# Fitting a minibinder to a helical surface of shikimate kinase

This site on shikimate kinase from an unclassified Neochlamydia poses a problem of mixed chemistry. Nonpolar side chains lie among charged ones, so a binder must balance covering oily surface against the cost of pulling polar groups out of water.

Target sequence: MNIILAGPPLTGKTTLGKQVACKFGWPFIDTDMLVEKCYKNEKNIEVSCREIFKREGETQFRAYEQEAVLSLQGYTHSVISLGGGALEKLDNVRILKKIGKIIYIKTSLALLEKRLLDHSLPSYLENEEKPLEAFQKLVRRRSPFYELYADQIIETGSLSASQIVAIIYESYHGQ

Starting binder, 68 residues: QRRRRFESSEEERARAAREVVQALRNRREQRAEEFLGELREFLRQFFTREEAEFLIEIIRSQLEKAEQ

Here is the predicted structure of the unmutated complex.
Amino acid sequence: MNIILAGPPLTGKTTLGKQVACKFGWPFIDTDMLVEKCYKNEKNIEVSCREIFKREGETQFRAYEQEAVLSLQGYTHSVISLGGGALEKLDNVRILKKIGKIIYIKTSLALLEKRLLDHSLPSYLENEEKPLEAFQKLVRRRSPFYELYADQIIETGSLSASQIVAIIYESYHGQ
Amino acid sequence: QRRRRFESSEEERARAAREVVQALRNRREQRAEEFLGELREFLRQFFTREEAEFLIEIIRSQLEKAEQ
């Protein structure tokens, strides 16, 4: 059984996932890193997901993401952080539900928006006339899938990362 | 495919998923199998038979957890 963290961009899933993995003594896997690996293997170029998205566009990025999810079959006792759009394709959901528990790290839209304003714009928003509205639309488009597919929803609210890790640990340790 | 020219298939599926989540939140006294039957009929408008059945099994699992 694996633990799979889901949520929109700026949720902090990678940092949280590393802490969860440390608590369980399990390896940590980031699907965005797997996408970068798939791209490097095909194109012999080592670039970030941000750059892959710019070069190839969304459709091809989703294809690499699906390849990354396929490569997770056979993994166990791992903590997996999902890229923000991974659950939009049902083929990915079938694999992920089979190999682990999906935990939706639910962060308020207001906090996500604050974090967006404090960071450089992600590549999918760079050409948007109203990037905050585009981000809101993206989160609203994806949120029902996070809620529908999750085995557990953790609302972050004012919880610290260590409190969230403790909740996950209490739910699944001894597995 | 019953896709409208103003929305993509992804947008229609997202809207359908949102309606299902809302229906789950609003469910009170309806029996689980009757509720699932209604959702199955709705989902079949937007998803294949295989996809709709997969979604129904996910929702069934959620209903079972809520009753514990």

The binder meets the target mainly through its first and third helices. Each step mutates the baseline, the best design so far, and only an improvement replaces it. All structures and binding effects here are predicted by computation rather than measured.

## The third helix and the middle of the first

Binder Glu51 rests against target Leu90. What does changing glutamate 51 to aspartate do?

Result: The mutation is predicted to be tolerated, and the baseline stands. Asp51 keeps that contact and adds a salt bridge to target Arg94, which may only repay the cost of shedding water.

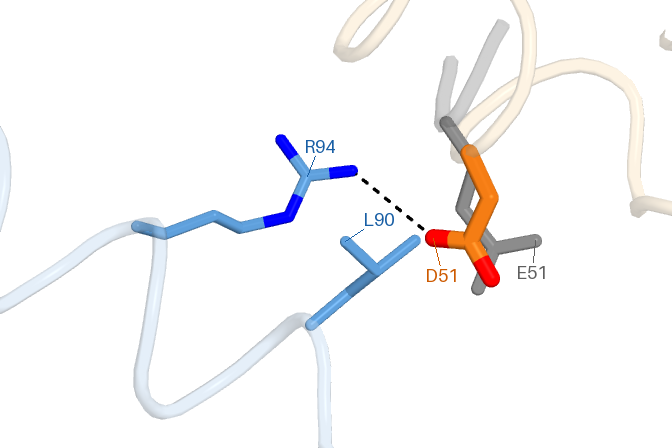
Glutamate 51 to aspartate near target Leu90 and Arg94, with the old side chain gray, the new one orange and target residues blue. Each close-up shows one of several predicted models, with close polar atoms joined by dashes; the description keeps to bonds found in a majority of the models.

In the first helix, binder Arg18 touches target Pro144 and hydrogen-bonds to the backbone of target Arg140, while Glu19 has no lasting contact. How do arginine 18 to alanine and glutamate 19 to glycine fare together?

Result: This is a predicted gain, and the pair enters the baseline. Ala18 loses the hydrogen bond but still meets Pro144. A small side chain may fit better there, though neither mutation can be credited alone.

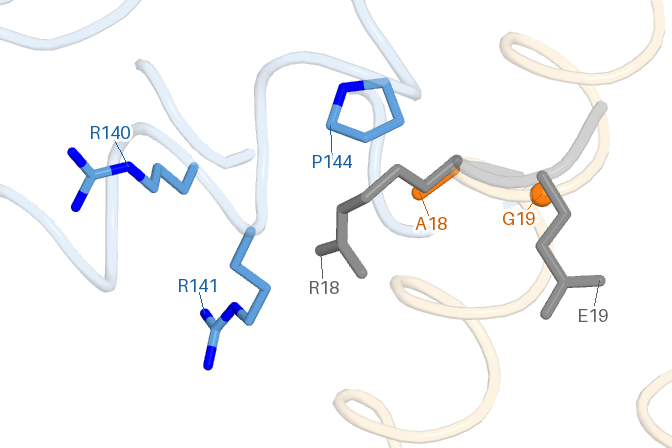
Arginine 18 to alanine and glutamate 19 to glycine, with target Arg140, Arg141 and Pro144.

Binder Lys65, in the third helix, now only grazes target Asp151. What follows from lysine 65 to glutamate?

Result: Predicted binding hardly changes, so lysine stays. Glu65 brushes target Lys101, and salt bridges appear elsewhere. This position is probably too peripheral for its charge to matter much.

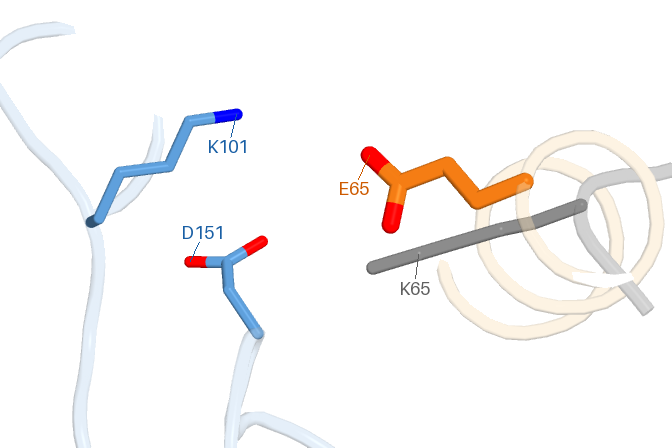
Lysine 65 to glutamate, with target Lys101 and Asp151.

## Around target Phe145 and Val93

Binder Ala17, in the first helix, lies against target Phe145. What is the effect of alanine 17 to asparagine?

Result: The predicted loss is large, and the mutation is dropped. Asn17 keeps the contact and hydrogen-bonds to target Tyr149, but burying an amide among nonpolar groups probably costs more than that bond returns.

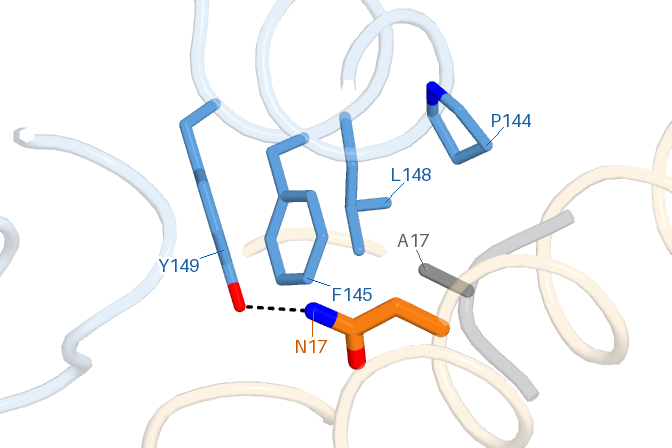
Alanine 17 to asparagine, among target Pro144, Phe145, Leu148 and Tyr149.

From the third helix, binder Phe54 covers target Leu90, Val93 and Arg94. How does phenylalanine 54 to asparagine fare?

Result: The design is far less likely to bind, by the model. Asn54 trades all that packing for a hydrogen bond to Arg94, apparently a poor substitute for the ring's broad nonpolar surface.

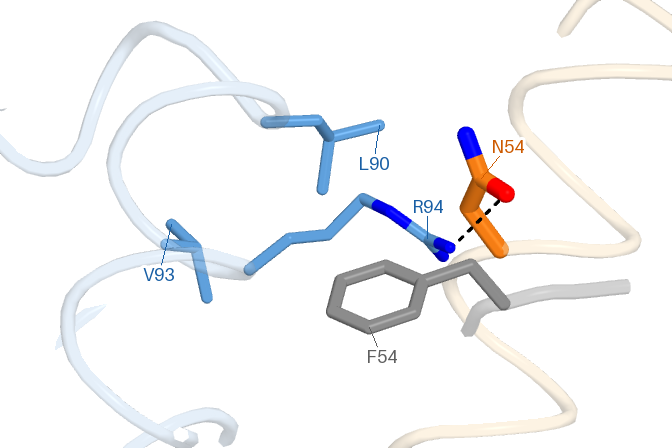
Phenylalanine 54 to asparagine, facing target Leu90, Val93 and Arg94.

## Along the first helix and its neighbors

Binder Arg25 forms a salt bridge with target Glu147 but sits near the positive target Lys106. What does arginine 25 to serine do?

Result: It is predicted to be tolerated, without displacing the baseline. Ser25 makes no stable contact, so the lost attraction and the relieved repulsion may cancel.

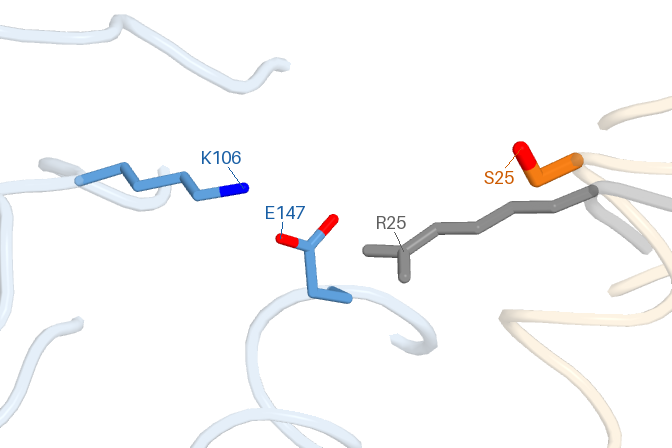
Arginine 25 to serine, with target Lys106 and Glu147.

Binder Glu11 and Arg13 lightly touch target Arg141 and Phe145, respectively. What comes of glutamate 11 to arginine with arginine 13 to phenylalanine?

Result: The pair is predicted to be very damaging. Arg11 has no steady partner, while Phe13 lies against target Glu88, Leu90 and Phe145. The added packing does not explain the loss, and either mutation could be responsible.

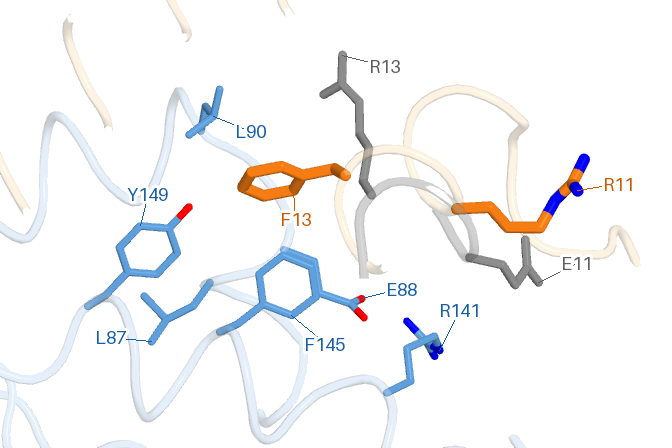
Glutamate 11 to arginine and arginine 13 to phenylalanine, with target Glu88, Leu90, Arg141 and Phe145.

Binder Arg25 pairs with target Glu147, and Gln62, in the third helix, hydrogen-bonds to the backbone of target Leu148. What if arginine 25 to lysine accompanies glutamine 62 to tyrosine?

Result: The design is predicted to bind worse. Lys25 keeps arginine's contacts, while Tyr62 leans on Leu148 and bonds to the target backbone from Leu148 to Ala150. Those extra bonds leave the decline unexplained.

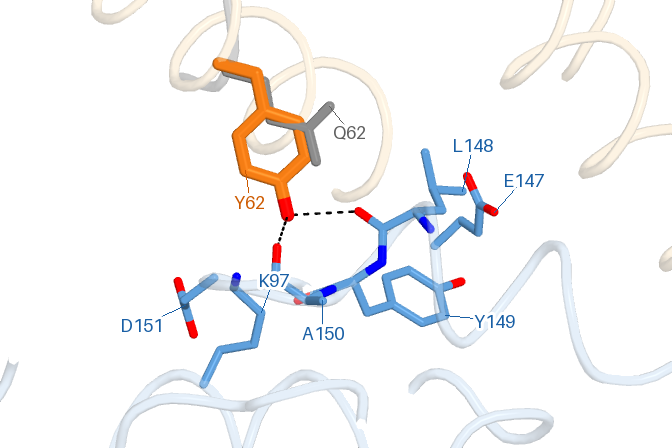
Glutamine 62 to tyrosine, beside target Leu148, Tyr149 and Ala150.

Binder Ala18 sits against target Pro144. How does alanine 18 to methionine compare?

Result: It brings a predicted loss, so alanine remains. Met18 reaches no new partner, and binder Ala14 loses contact with target Phe145. The longer side chain may nudge the helix out of place.

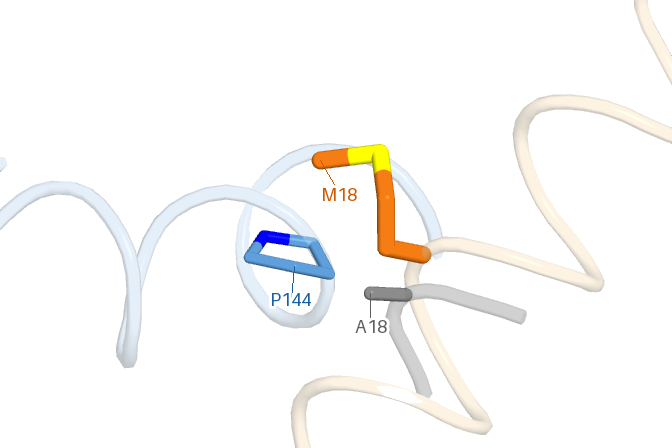
Alanine 18 to methionine, next to target Pro144.

## From target Leu90 across to Glu147

Binder Phe47, in a loop, skims target Leu90, and Glu50, in the third helix, just reaches target Arg94. What do phenylalanine 47 to leucine and glutamate 50 to arginine do?

Result: Together they are predicted to be damaging. Leu47 loses its contact, and Arg50 puts positive charge beside Arg94. Lost packing, repulsion or both could account for this.

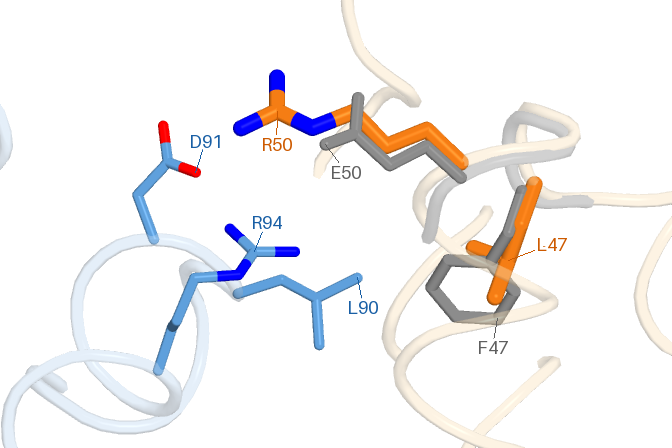
Phenylalanine 47 to leucine and glutamate 50 to arginine, with target Leu90, Asp91 and Arg94.

Binder Ala17 still touches target Phe145. What happens with alanine 17 to isoleucine?

Result: The mutation is predicted to be advantageous and joins the baseline. Ile17 spans target Pro144, Phe145 and Leu148, and binder Lys65 gains a salt bridge to target Asp151. Isoleucine probably fills nonpolar space without asparagine's burial penalty.

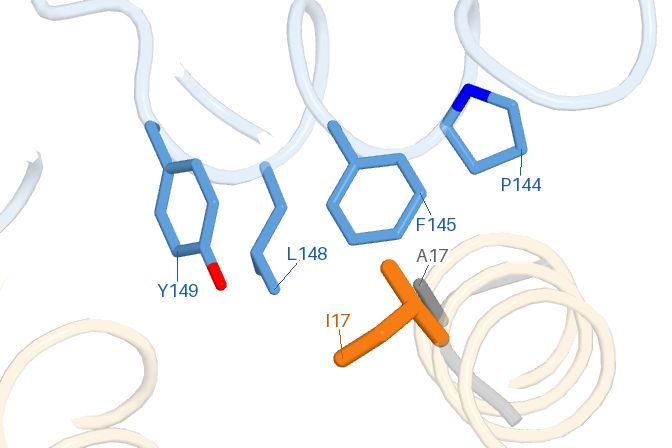
Alanine 17 to isoleucine, among target Pro144, Phe145, Leu148 and Tyr149.

Binder Arg25 remains near target Glu147 and Lys106. What is the effect of arginine 25 to glutamine?

Result: The design is about as likely to bind, by the model, and arginine stays. Like serine, Gln25 gives up attraction and repulsion alike, suggesting that this position contributes little overall.

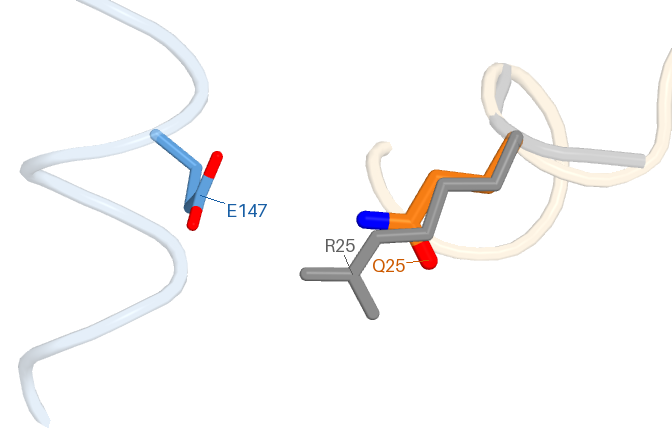
Arginine 25 to glutamine, near target Glu147.

Binder Ile17 contacts target Pro144, Phe145 and Leu148. How does isoleucine 17 to threonine fare?

Result: Predicted binding is far worse. Thr17 keeps Pro144 and Phe145 but misses Leu148. Although branched like isoleucine, threonine is shorter and carries a hydroxyl, which probably suits this oily patch poorly.

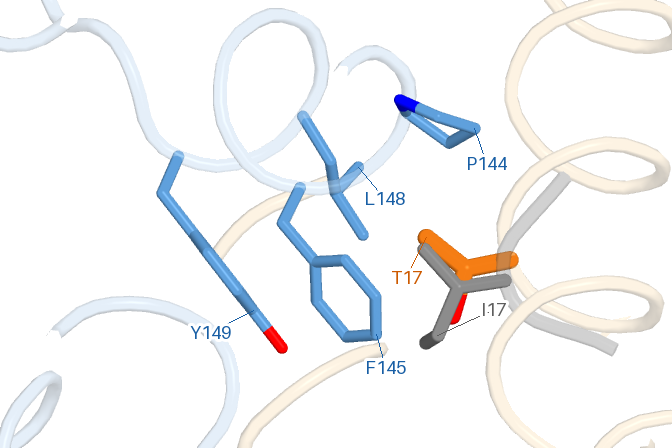
Isoleucine 17 to threonine, with target Pro144, Phe145, Leu148 and Tyr149.

## Around target Leu90 and Pro144

Binder Glu51 lies on target Leu90. What follows from glutamate 51 to tryptophan?

Result: It is predicted to be tolerated but is not kept. Trp51 spreads over target Leu90, Asp91 and Arg94. Extra contact along this charged edge seems to be worth little.

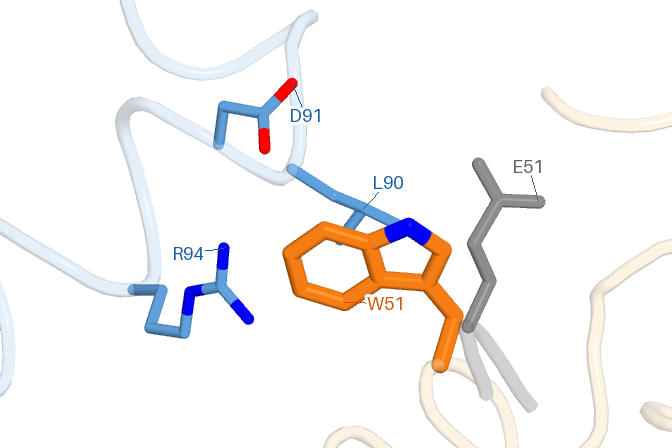
Glutamate 51 to tryptophan, with target Leu90, Asp91 and Arg94.

Binder Leu55, in the third helix, touches target Leu90 and Tyr149. What does leucine 55 to isoleucine do?

Result: There is no clear predicted gain or loss, and leucine stays. Ile55 retains only Leu90, but binder Ile58 and Ile59 reach target Lys97 and Leu148, respectively, which may compensate.

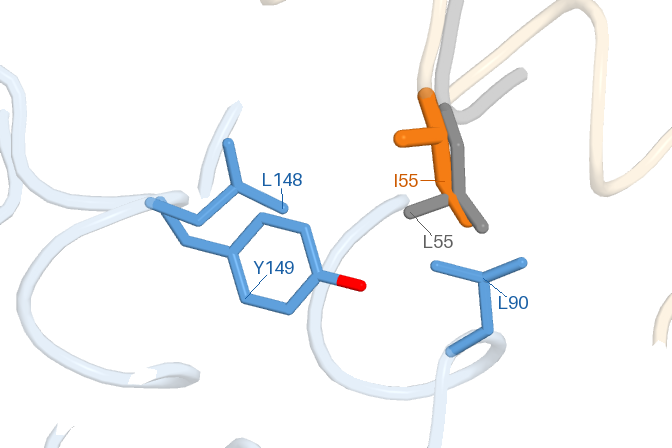
Leucine 55 to isoleucine, with target Leu90, Leu148 and Tyr149.

In this baseline, the binder's loop residue Phe47 rests on target Leu90. What comes of phenylalanine 47 to isoleucine?

Result: A large predicted loss follows. Ile47 makes no lasting contact, and binder Leu55 also parts from Leu90. The ring may both reach the target and support neighboring packing.

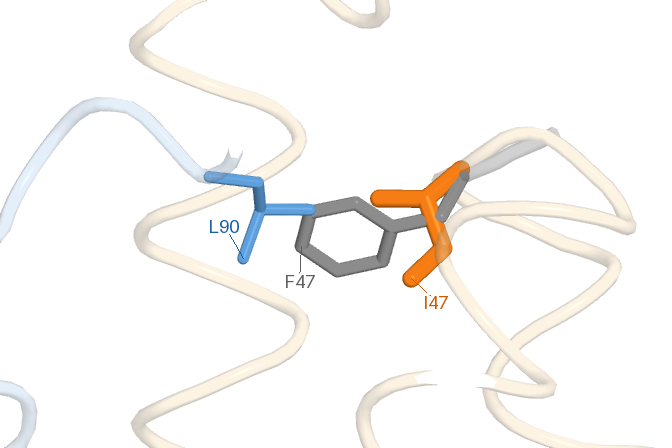
Phenylalanine 47 to isoleucine, near target Leu90.

Binder Val21, in the first helix, meets target Pro144 and Glu147, while Glu51 meets target Leu90. How do valine 21 to leucine and glutamate 51 to phenylalanine fare?

Result: The model makes this design less likely to bind. Leu21 adds target Leu148 and Phe51 adds target Arg94, but binder Phe54 and Leu55 both lose Leu90. The combined bulk may disturb the existing fit.

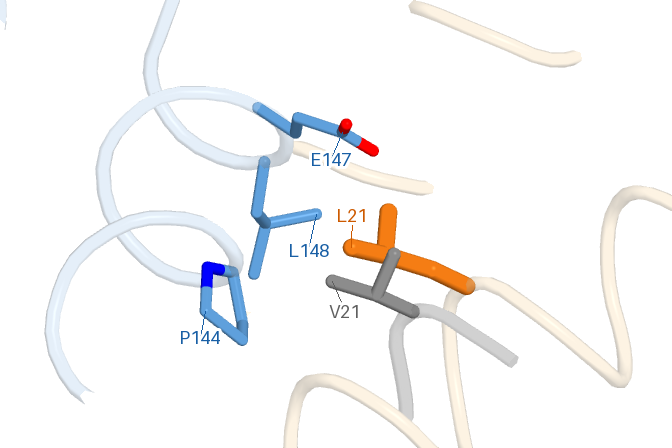
Valine 21 to leucine, with target Pro144, Glu147 and Leu148.

Binder Ala14, in the first helix, touches target Phe145, and Phe54 covers target Leu90, Val93 and Arg94. What if alanine 14 to glycine accompanies phenylalanine 54 to leucine?

Result: The pair is a predicted loss. Gly14 scarcely reaches Phe145, and Leu54 misses Val93. Thinner packing at either position could be the cause, as could glycine's tendency to loosen helices.

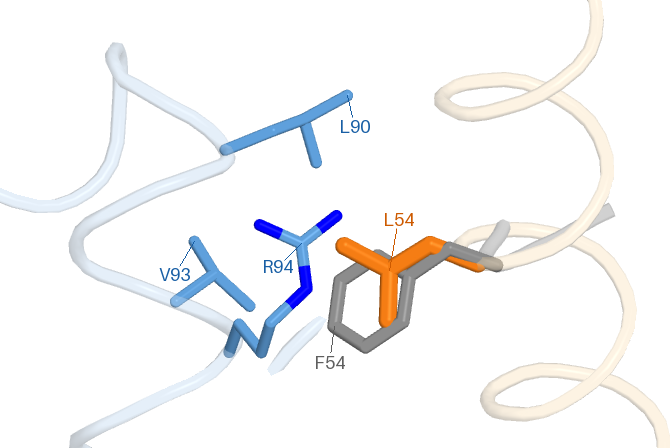
Phenylalanine 54 to leucine, with target Leu90, Val93 and Arg94.

## The whole interface

The best design carries alanine 17 to isoleucine, arginine 18 to alanine and glutamate 19 to glycine. It is predicted to bind far better than the start, with a confidently modelled interface.

Final sequence: QRRRRFESSEEERARAIAGVVQALRNRREQRAEEFLGELREFLRQFFTREEAEFLIEIIRSQLEKAEQ

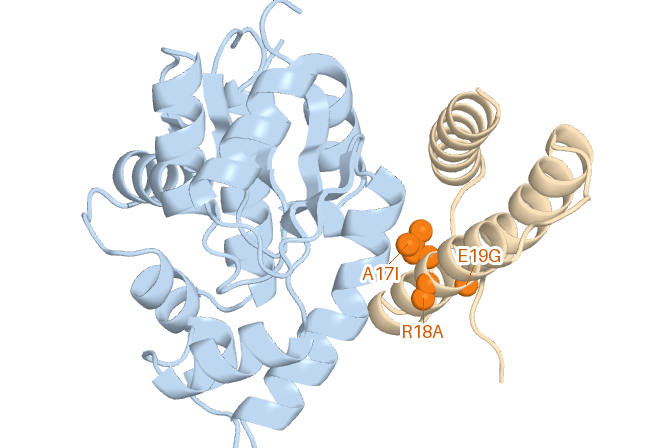
The final complex, with the target pale blue, the binder pale orange and side chains that differ from the start as orange spheres.

The predictions favor close nonpolar packing on two target patches. Against target Pro144, Phe145 and Leu148, they favor a hydrophobic isoleucine at binder position 17 beside a small alanine at 18. Around target Leu90 and Val93, they favor the aromatic rings of binder Phe47 and Phe54. Binder Ala14, Val21 and Gln62 seem worth keeping, though each is changed only alongside another mutation.

Binder positions 25, 51 and 65 accept varied side chains, and position 55 accepts isoleucine. The predictions disfavor polar residues at 17 or 54, bulk at 18 and removal of the ring at 47. An added hydrogen bond or salt bridge is not in itself a sign of better predicted binding.